Student: The target is acyl carrier protein from Bacillota: MLAKLKEIIASIMKIDVSGITEASRLKEDLKADSLDKINMLMALEEAYDIEMDEDEALAFKTVGDVVEYLAKEL

The starting antibody Fv is: VH: EVKLVESGGGLVQPGGSLKLSCATSGFTFSEYSMYWVRQNSEKRLEWVAFIYYNGKLKFYADIVKGRFTISRDNAKNTLYLQMSRLKSEDTAMYYCTRAVNKRELLENPDAEPDDWGQGTLVTVSA VL: DIQMTQTTSSLSASLGDRVTISCRASQDISDLLNWYQQKPDGTVKLLIFYADKLVSGVPSRFSGSGSGTDYSLTISNLEQEDIATYFCQQDFSFPLTFGGGTKLEIL

The predicted pose of the binder on its target:
């Protein structure tokens, strides 16, 4: 789960997957702007075949928040 | 050579409707998310709406929510803004713009963001 | 909503001068800040993104700085073509918001 998530994030953010941890903050550490967060949301929905509420997804602060959400939905 | 050409503006009475178009060329339109942004007579810029590249996700500024609808026709390379229940505060120059991945700007020296076009003027007046 | 404030609405300077345009956000925006230039003919261009990264092809006399809530655009060695209005814009969260603009005039 975490490894697949890191690869998706690394691909969208165009960064090395090794720089991503659960503590990584999406905006402050990864510099994910508003478009980046939307691209992550849509990529996660497609990769995991889920439907996320936009407000919930846009509220995630860290990679760990996303991991926790996905663990509950899967 | 990326081109974005807005049209469909005009003079309309309060409560009226208007549909704006943005014809695009010079890039693969279906791969890019798009915005509408407006500039009022005081020169203030205000984001209006966003649409994801495949049209499945849309966001609106609160002040236009419920009155404006953003849409796209990827087969015609055209972005739209349907405006209803227009108010005097909607008077502005309306620009369409392509959402550009900032990561690509860093990594590719040939990746340049578009200039915003000339816009299309909407005037809401009694 | 994140309010972006440019306290100077108009600025006059001479050719060759160095000017600095300030922008303040109502909260920390983590360097997710853009600077746009609007020429008198209405054309708008992105100059700087991530607070300090210059768009390819923009003259090196333009630079951005700042962090947290306080950001600046500096133009060194002013040229006639720099006559424009400059807007900061936060890209931290929706709704995307712009500063009120700073109009630069050459004396």
């Amino acid at each position: 789960m975490l490894a697949k998530l890191k690869e998706i994030i690394a691909s969208i953010m165009k960064i090395d997957v090794s720089g991503i941890t659960e503590a990584s903050r999406l905006k402050e550490d990864l510099k994910a702007d508003s478009l980046d967060k939307i691209n992550m949301l849509m990529a996660l929905e497609e990769a995991y075949d889920i439907e996320m509420d936009e407000d919930e997804a846009l509220a995630f602060k860290t990679v760990g928040d996303v991991v926790e959400y996905l663990a509950k939905e899967l | 050579e990326v081109k974005l050409v807005e049209s469909g503006g005009g003079l309309v009475q309060p409560g009226g409707s208007l549909k704006l178009s943005c014809a695009t060329s010079g890039f693969t339109f279906s791969e890019y998310s798009m915005y509408w942004v407006r500039q009022n007579s005081e020169k203030r810029l205000e984001w209006v709406a966003f649409i994801y590249y495949n049209g499945k996700l849309k966001f609106y500024a609160d002040i236009v929510k419920g009155r404006f609808t953003i849409s796209r026709d990827n087969a015609k390379n055209t972005l739209y803004l349907q405006m209803s229940r227009l108010k005097s505060e909607d008077t502005a120059m309306y620009y369409c713009t392509r959402a550009v991945n900032k990561r690509e700007l860093l990594e590719n020296p040939d990746a340049e963001p578009d200039d915003w076009g000339q816009g299309t003027l909407v005037t809401v007046s009694a | 909503d994140i309010q972006m404030t440019q306290t100077t609405s108009s600025l006059s300077a001479s050719l060759g001068d160095r000017v600095t345009i300030s922008c303040r956000a109502s909260q920390d925006i983590s360097d997710l800040l853009n600077w746009y230039q609007q020429k008198p003919d209405g054309t708008v261009k992105l100059l700087i993104f991530y607070a300090d990264k210059l768009v390819s092809g923009v003259p090196s006399r333009f630079s951005g700085s700042g962090s947290g809530t306080d950001y600046s655009l500096t133009i060194s060695n002013l040229e006639q073509e720099d006559i424009a209005t400059y807007f900061c814009q936060q890209d931290f969260s929706f709704p995307l918001t712009f500063g009120g603009g700073t109009k630069l005039e050459i004396l």

All structures and binding effects here are computed predictions, not measurements.

How does the mutant with L:Ser93Arg and L:Phe94Leu, numbered sequentially along each chain, compare with the start? The serine's backbone hydrogen-bonds to target Ser34, and the phenylalanine rests against target Ser34 and Ile38.

Tutor: It probably underperforms. L:Leu94 no longer reaches Ile38 (unprefixed residues are the target's; H: and L: mark the binder's heavy and light chains), and L:Arg93 sits near positive Lys27. Both lost packing and repulsion may contribute.

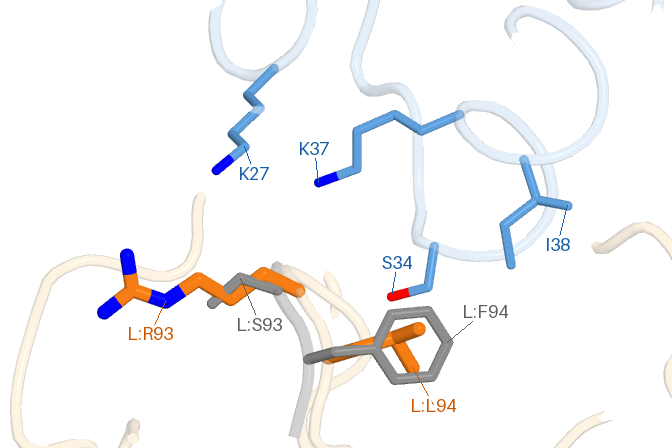
L:Phe94Leu and L:Ser93Arg near Lys27, Ser34 and Ile38, with old side chains gray, new ones orange and target residues blue. Throughout, dashed lines are the polar contacts of just the one model drawn; some don't hold up in repeat predictions, and the text doesn't count them.

Student: Do H:Tyr35Phe and L:Asp31Arg cost any binding? The tyrosine grazes Leu35, and the aspartate forms a salt bridge with Lys31.

Tutor: Yes, predicted binding falls. H:Phe35 has no stable contact, and L:Arg31 puts a positive charge beside Lys31, which probably repels it.

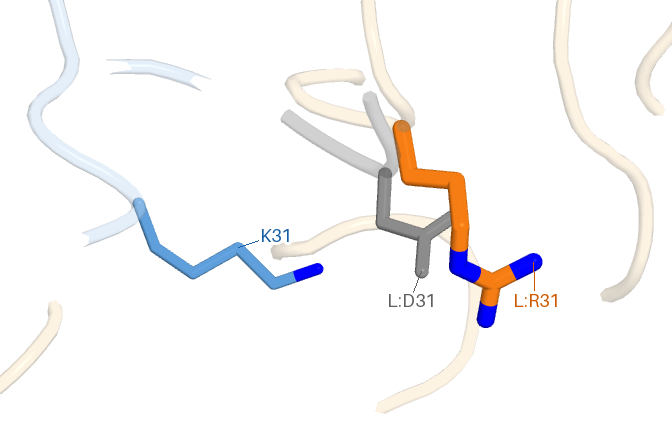
L:Asp31Arg beside Lys31.

Student: Do H:Phe50Met and L:Leu32Val gain or lose affinity? The phenylalanine lies against Leu35 and Ile38, the leucine against Lys31 and Asp33.

Tutor: They are expected to lose it. H:Met50 keeps only Ile38 and L:Val32 only Asp33. New polar contacts elsewhere apparently cannot offset the thinner packing.

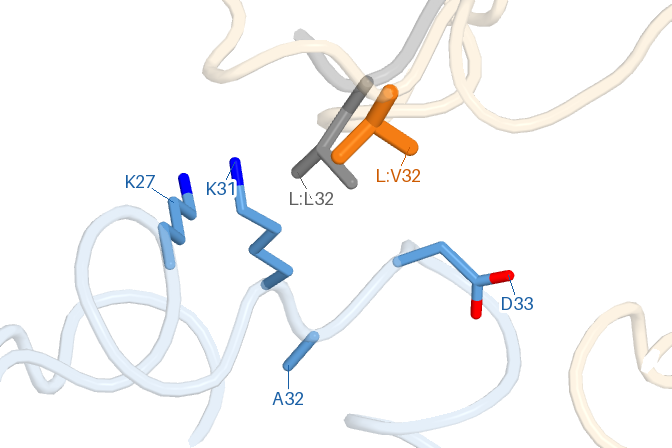
L:Leu32Val near Lys31 and Asp33.

Student: Is H:Tyr52Glu with H:Arg103Asn beneficial, detrimental or neutral? The tyrosine touches Ile38 and Met42. The arginine pairs with Asp36 and hydrogen-bonds to the backbones of Met13, Leu30 and Lys31.

Tutor: Strongly detrimental, as modelled. Of those polar links, H:Asn103 keeps only the one to Met13, while H:Glu52 loses Ile38. Asparagine seems too short to span the site, and a carboxylate probably suits the hydrophobic patch poorly.

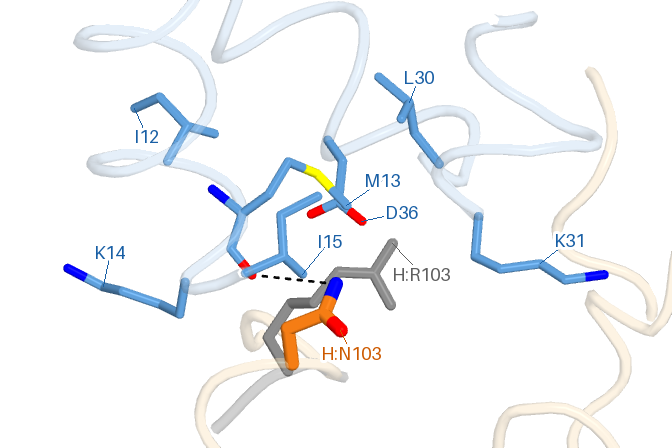
H:Arg103Asn among Met13, Leu30, Lys31 and Asp36.

Student: Summarise the effect of H:Leu57Tyr with L:Phe92Trp. The leucine contacts Ile38, Met42 and Glu54, and the phenylalanine contacts Lys27.

Tutor: Predicted binding is enhanced, making this the running best. H:Tyr57 keeps leucine's partners, adds Leu41 and hydrogen-bonds to Glu45, while L:Trp92 reaches Glu28. Nearby, H:Lys56 pairs with Glu45 and H:Tyr52 bonds to Asn39. A ring tipped with a hydroxyl plausibly suits this hydrophobic patch with its acidic rim, though either change could carry the gain.

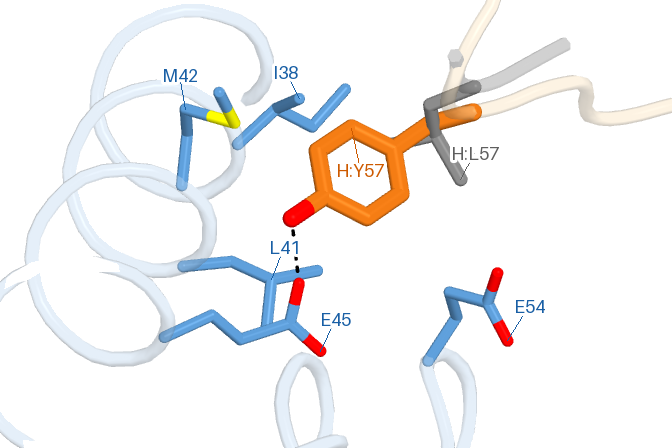
H:Leu57Tyr against Ile38, Leu41, Met42, Glu45 and Glu54.

Student: How do H:Glu107Val and H:Ala111Gly compare with that running best? The glutamate forms a salt bridge with Lys14; the alanine has no lasting contact.

Tutor: The mutant probably outperforms it, and both changes carry forward. H:Val107 still touches Lys14 without the charge pair, H:Gly111 stays clear of the target, and L:Ser30 regains a contact with Glu28. These contacts don't readily explain the gain.

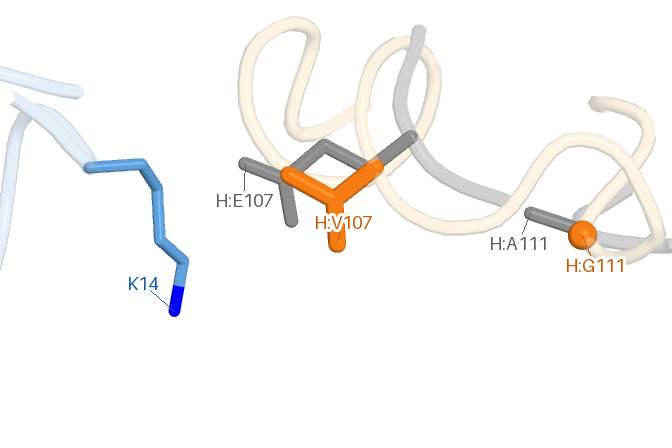
H:Glu107Val and H:Ala111Gly, shown with Lys14.

Student: Is there a cost to H:Ser33Lys with H:Ala99Tyr? Both original residues just brush Leu35.

Tutor: Yes, a large predicted loss. No reliable pose emerges, so the new contacts are unknown. Perhaps there is too little room near Leu35 for these bigger side chains.

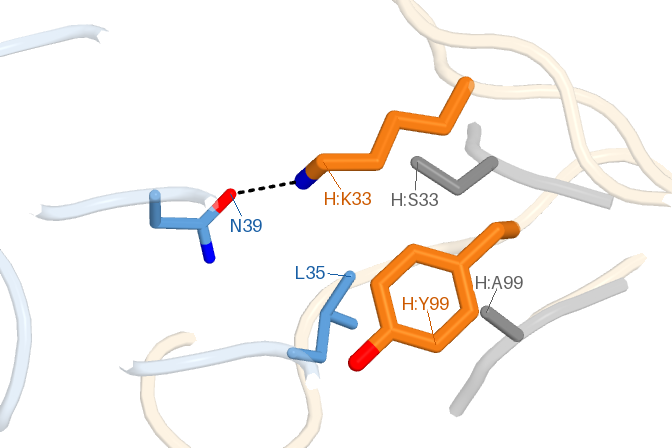
H:Ser33Lys and H:Ala99Tyr, shown with Leu35 and Asn39.

Student: Does affinity rise or fall with H:Glu112Asn and L:Ile29Pro? Neither original residue touches the target consistently.

Tutor: Computed affinity rises, and this becomes the running best. H:Asn112 stays off the target and L:Pro29 only skims Lys27, but L:Asp28 and L:Ser30 now engage that lysine as some other contacts lapse. Proline may favorably shape the loop, although its effect isn't isolated.

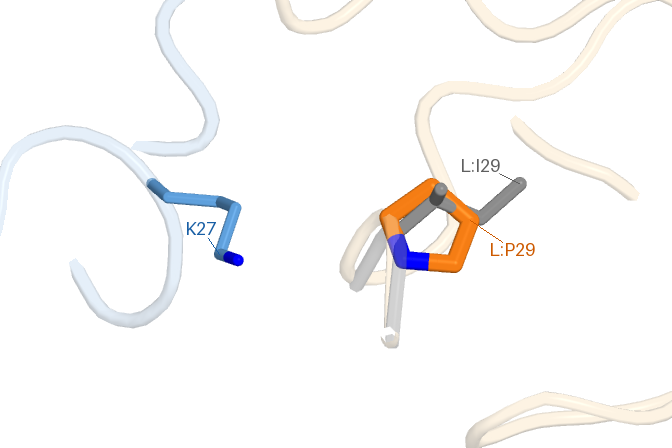
L:Ile29Pro near Lys27.

Student: How would you label L:Asp31Asn with L:Asp52Ser? The first aspartate pairs with Lys31; the second has no regular partner on the target.

Tutor: Neutral in the predictions, so the running best stands. Neither new residue holds a contact, suggesting that the Lys31 salt bridge is dispensable. The earlier loss with L:Asp31Arg more likely reflects repulsion or the accompanying H:Tyr35Phe.

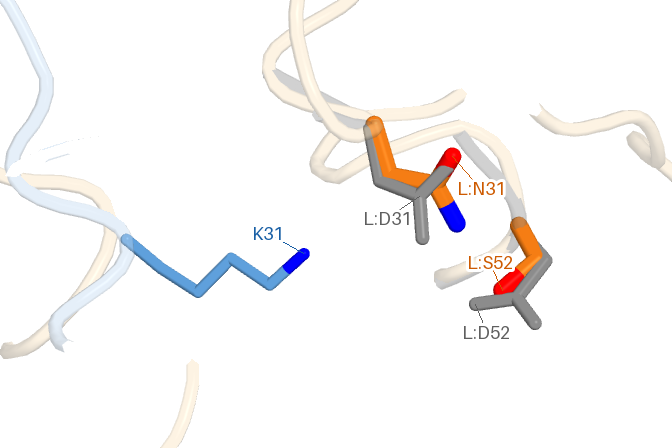
L:Asp31Asn and L:Asp52Ser, shown with Lys31.

Student: What follows from H:Glu104Asp and L:Trp92Tyr? The glutamate pairs with Lys14, and the tryptophan now nestles among Leu26, Lys27, Ala32 and Lys37.

Tutor: Reduced binding is predicted. H:Asp104 preserves the salt bridge, but L:Tyr92 keeps only the Lys27 contact and a backbone hydrogen bond to Lys37. The smaller ring probably fills this site less well.

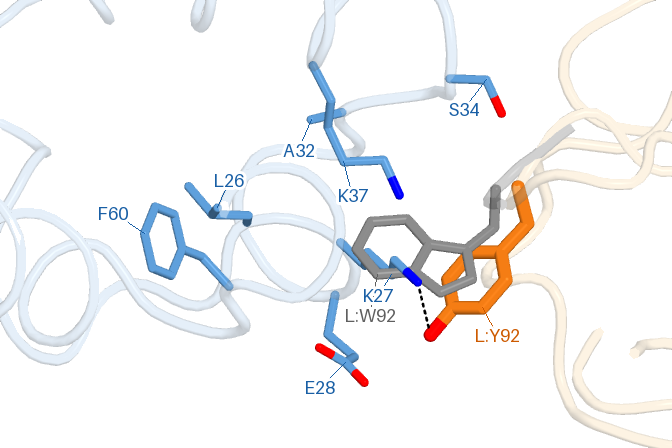
L:Trp92Tyr among Leu26, Lys27, Ala32 and Lys37.

Student: Evaluate H:Tyr57Met with L:Leu32Tyr. The tyrosine covers the Met42 patch and bonds to Glu45; the leucine meets Lys31 and Asp33.

Tutor: The mutant probably falls far short of the running best. H:Met57 retains the hydrophobic contacts, but both it and H:Lys56 lose Glu45. L:Tyr32 adds a bond to the Lys31 backbone, yet L:Asp28 and L:Ser30 release Lys27. The missing hydroxyl and a disturbed light-chain loop could each matter.

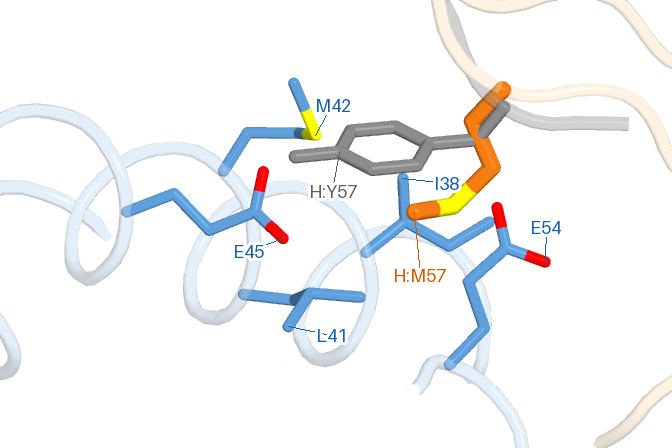
H:Tyr57Met near Leu41, Met42 and Glu45.

Student: Do we give up anything with H:Arg103Glu and L:Leu96Ser? The arginine holds Asp36 and the Leu30 and Lys31 backbones, and touches Met13 and Lys14. The leucine grazes Ser34.

Tutor: Yes, modelled binding drops sharply. H:Glu103 touches only Lys14, H:Glu104 loses its salt bridge, and L:Ser96 has no persistent contact. The likely problem is that glutamate can neither pair with Asp36 nor donate hydrogen bonds to backbone carbonyls.

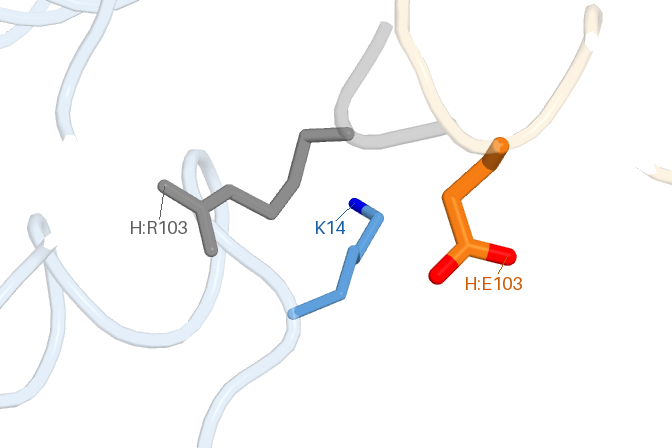
H:Arg103Glu near Lys14, with the old binder laid onto the new pose.

Student: Which way does affinity go with H:Phe50Leu and L:Asp28Pro? The ring contacts Leu35 and Ile38, and the aspartate's backbone bonds to Lys27.

Tutor: It is expected to fall. L:Pro28 keeps the backbone bond, whereas H:Leu50 loses Leu35, just as methionine did. The ring seems better able to span both hydrophobic residues.

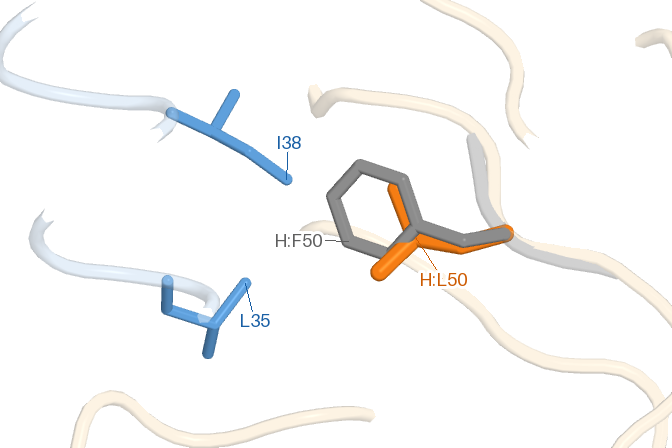
H:Phe50Leu beside Leu35 and Ile38.

Student: Is H:Tyr52His with H:Arg103Asn helpful, harmful or neutral? The tyrosine meets Ile38, Asn39 and Met42; the arginine links Asp36 with the Leu30 and Lys31 backbones.

Tutor: Harmful, by prediction. H:Asn103 hydrogen-bonds to Asp36 but lacks the salt bridge and backbone bonds. H:His52 keeps Ile38, Met42 and the Asn39 bond, which may explain why the loss is milder than when H:Glu52 accompanied this asparagine, though the backgrounds differ.

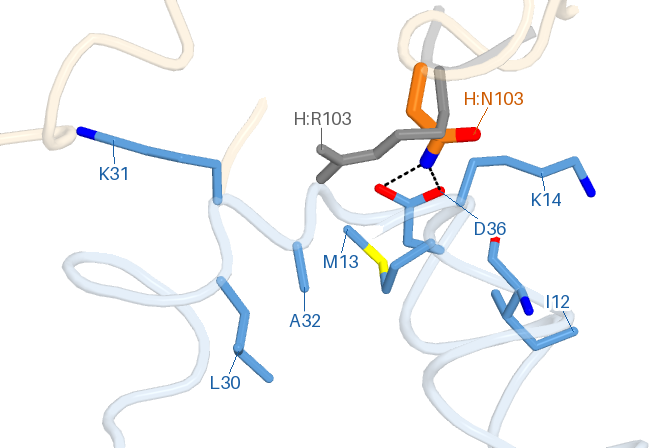
H:Arg103Asn near Met13, Leu30, Lys31 and Asp36.

Student: Sum up H:Tyr35Phe with H:Tyr52Pro. The first tyrosine now brushes Ser34; the second lies over Ile38 and Met42 and bonds to Asn39.

Tutor: Computed binding is greatly reduced. H:Pro52 loses Asn39, H:Phe35 makes no stable contact, and H:Tyr57 slips off Ile38. Proline cannot supply the side-chain hydrogen bond and may distort the loop, but H:Tyr35Phe could also contribute.

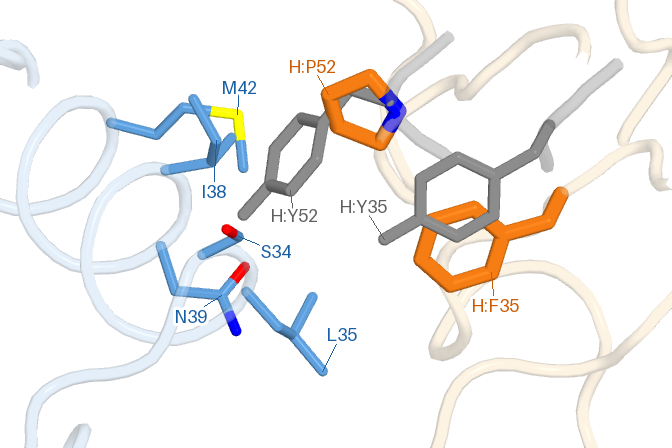
H:Tyr52Pro and H:Tyr35Phe near Ser34, Ile38, Asn39 and Met42.

Student: Which design is best overall?

Tutor: The one carrying H:Leu57Tyr, H:Glu107Val, H:Ala111Gly, H:Glu112Asn, L:Ile29Pro and L:Phe92Trp. Its interface is confidently modelled, and it is predicted to bind far better than the start: VH: EVKLVESGGGLVQPGGSLKLSCATSGFTFSEYSMYWVRQNSEKRLEWVAFIYYNGKYKFYADIVKGRFTISRDNAKNTLYLQMSRLKSEDTAMYYCTRAVNKRELLVNPDGNPDDWGQGTLVTVSA VL: DIQMTQTTSSLSASLGDRVTISCRASQDPSDLLNWYQQKPDGTVKLLIFYADKLVSGVPSRFSGSGSGTDYSLTISNLEQEDIATYFCQQDWSFPLTFGGGTKLEIL

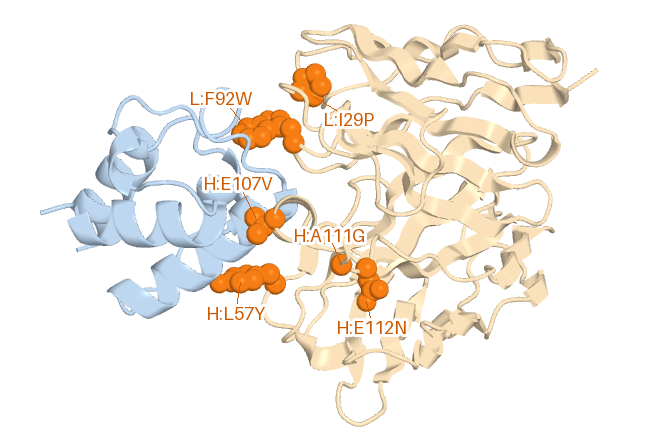
The final complex, with the target pale blue, the binder pale orange and the changed side chains as orange spheres.

Student: What does this target want from a binder?

Tutor: The predictions favor aromatic side chains over the hydrophobic surface around Leu35, Ile38 and Met42: H:Phe50, H:Tyr52, H:Tyr57 and L:Phe94, alongside the untested H:Phe59. The two tyrosines also bond to Asn39 and Glu45. Elsewhere they favor a long, positive hydrogen-bond donor, H:Arg103, at Asp36, and a broad ring, L:Trp92, between Leu26 and Lys37.

They argue against shrinking those side chains, placing positive charges near Lys27 or Lys31, crowding Leu35, or putting proline at H:52. The salt bridges from L:Asp31 and H:Glu107 appear expendable. Because the changes all come in pairs, each single-position preference remains an inference.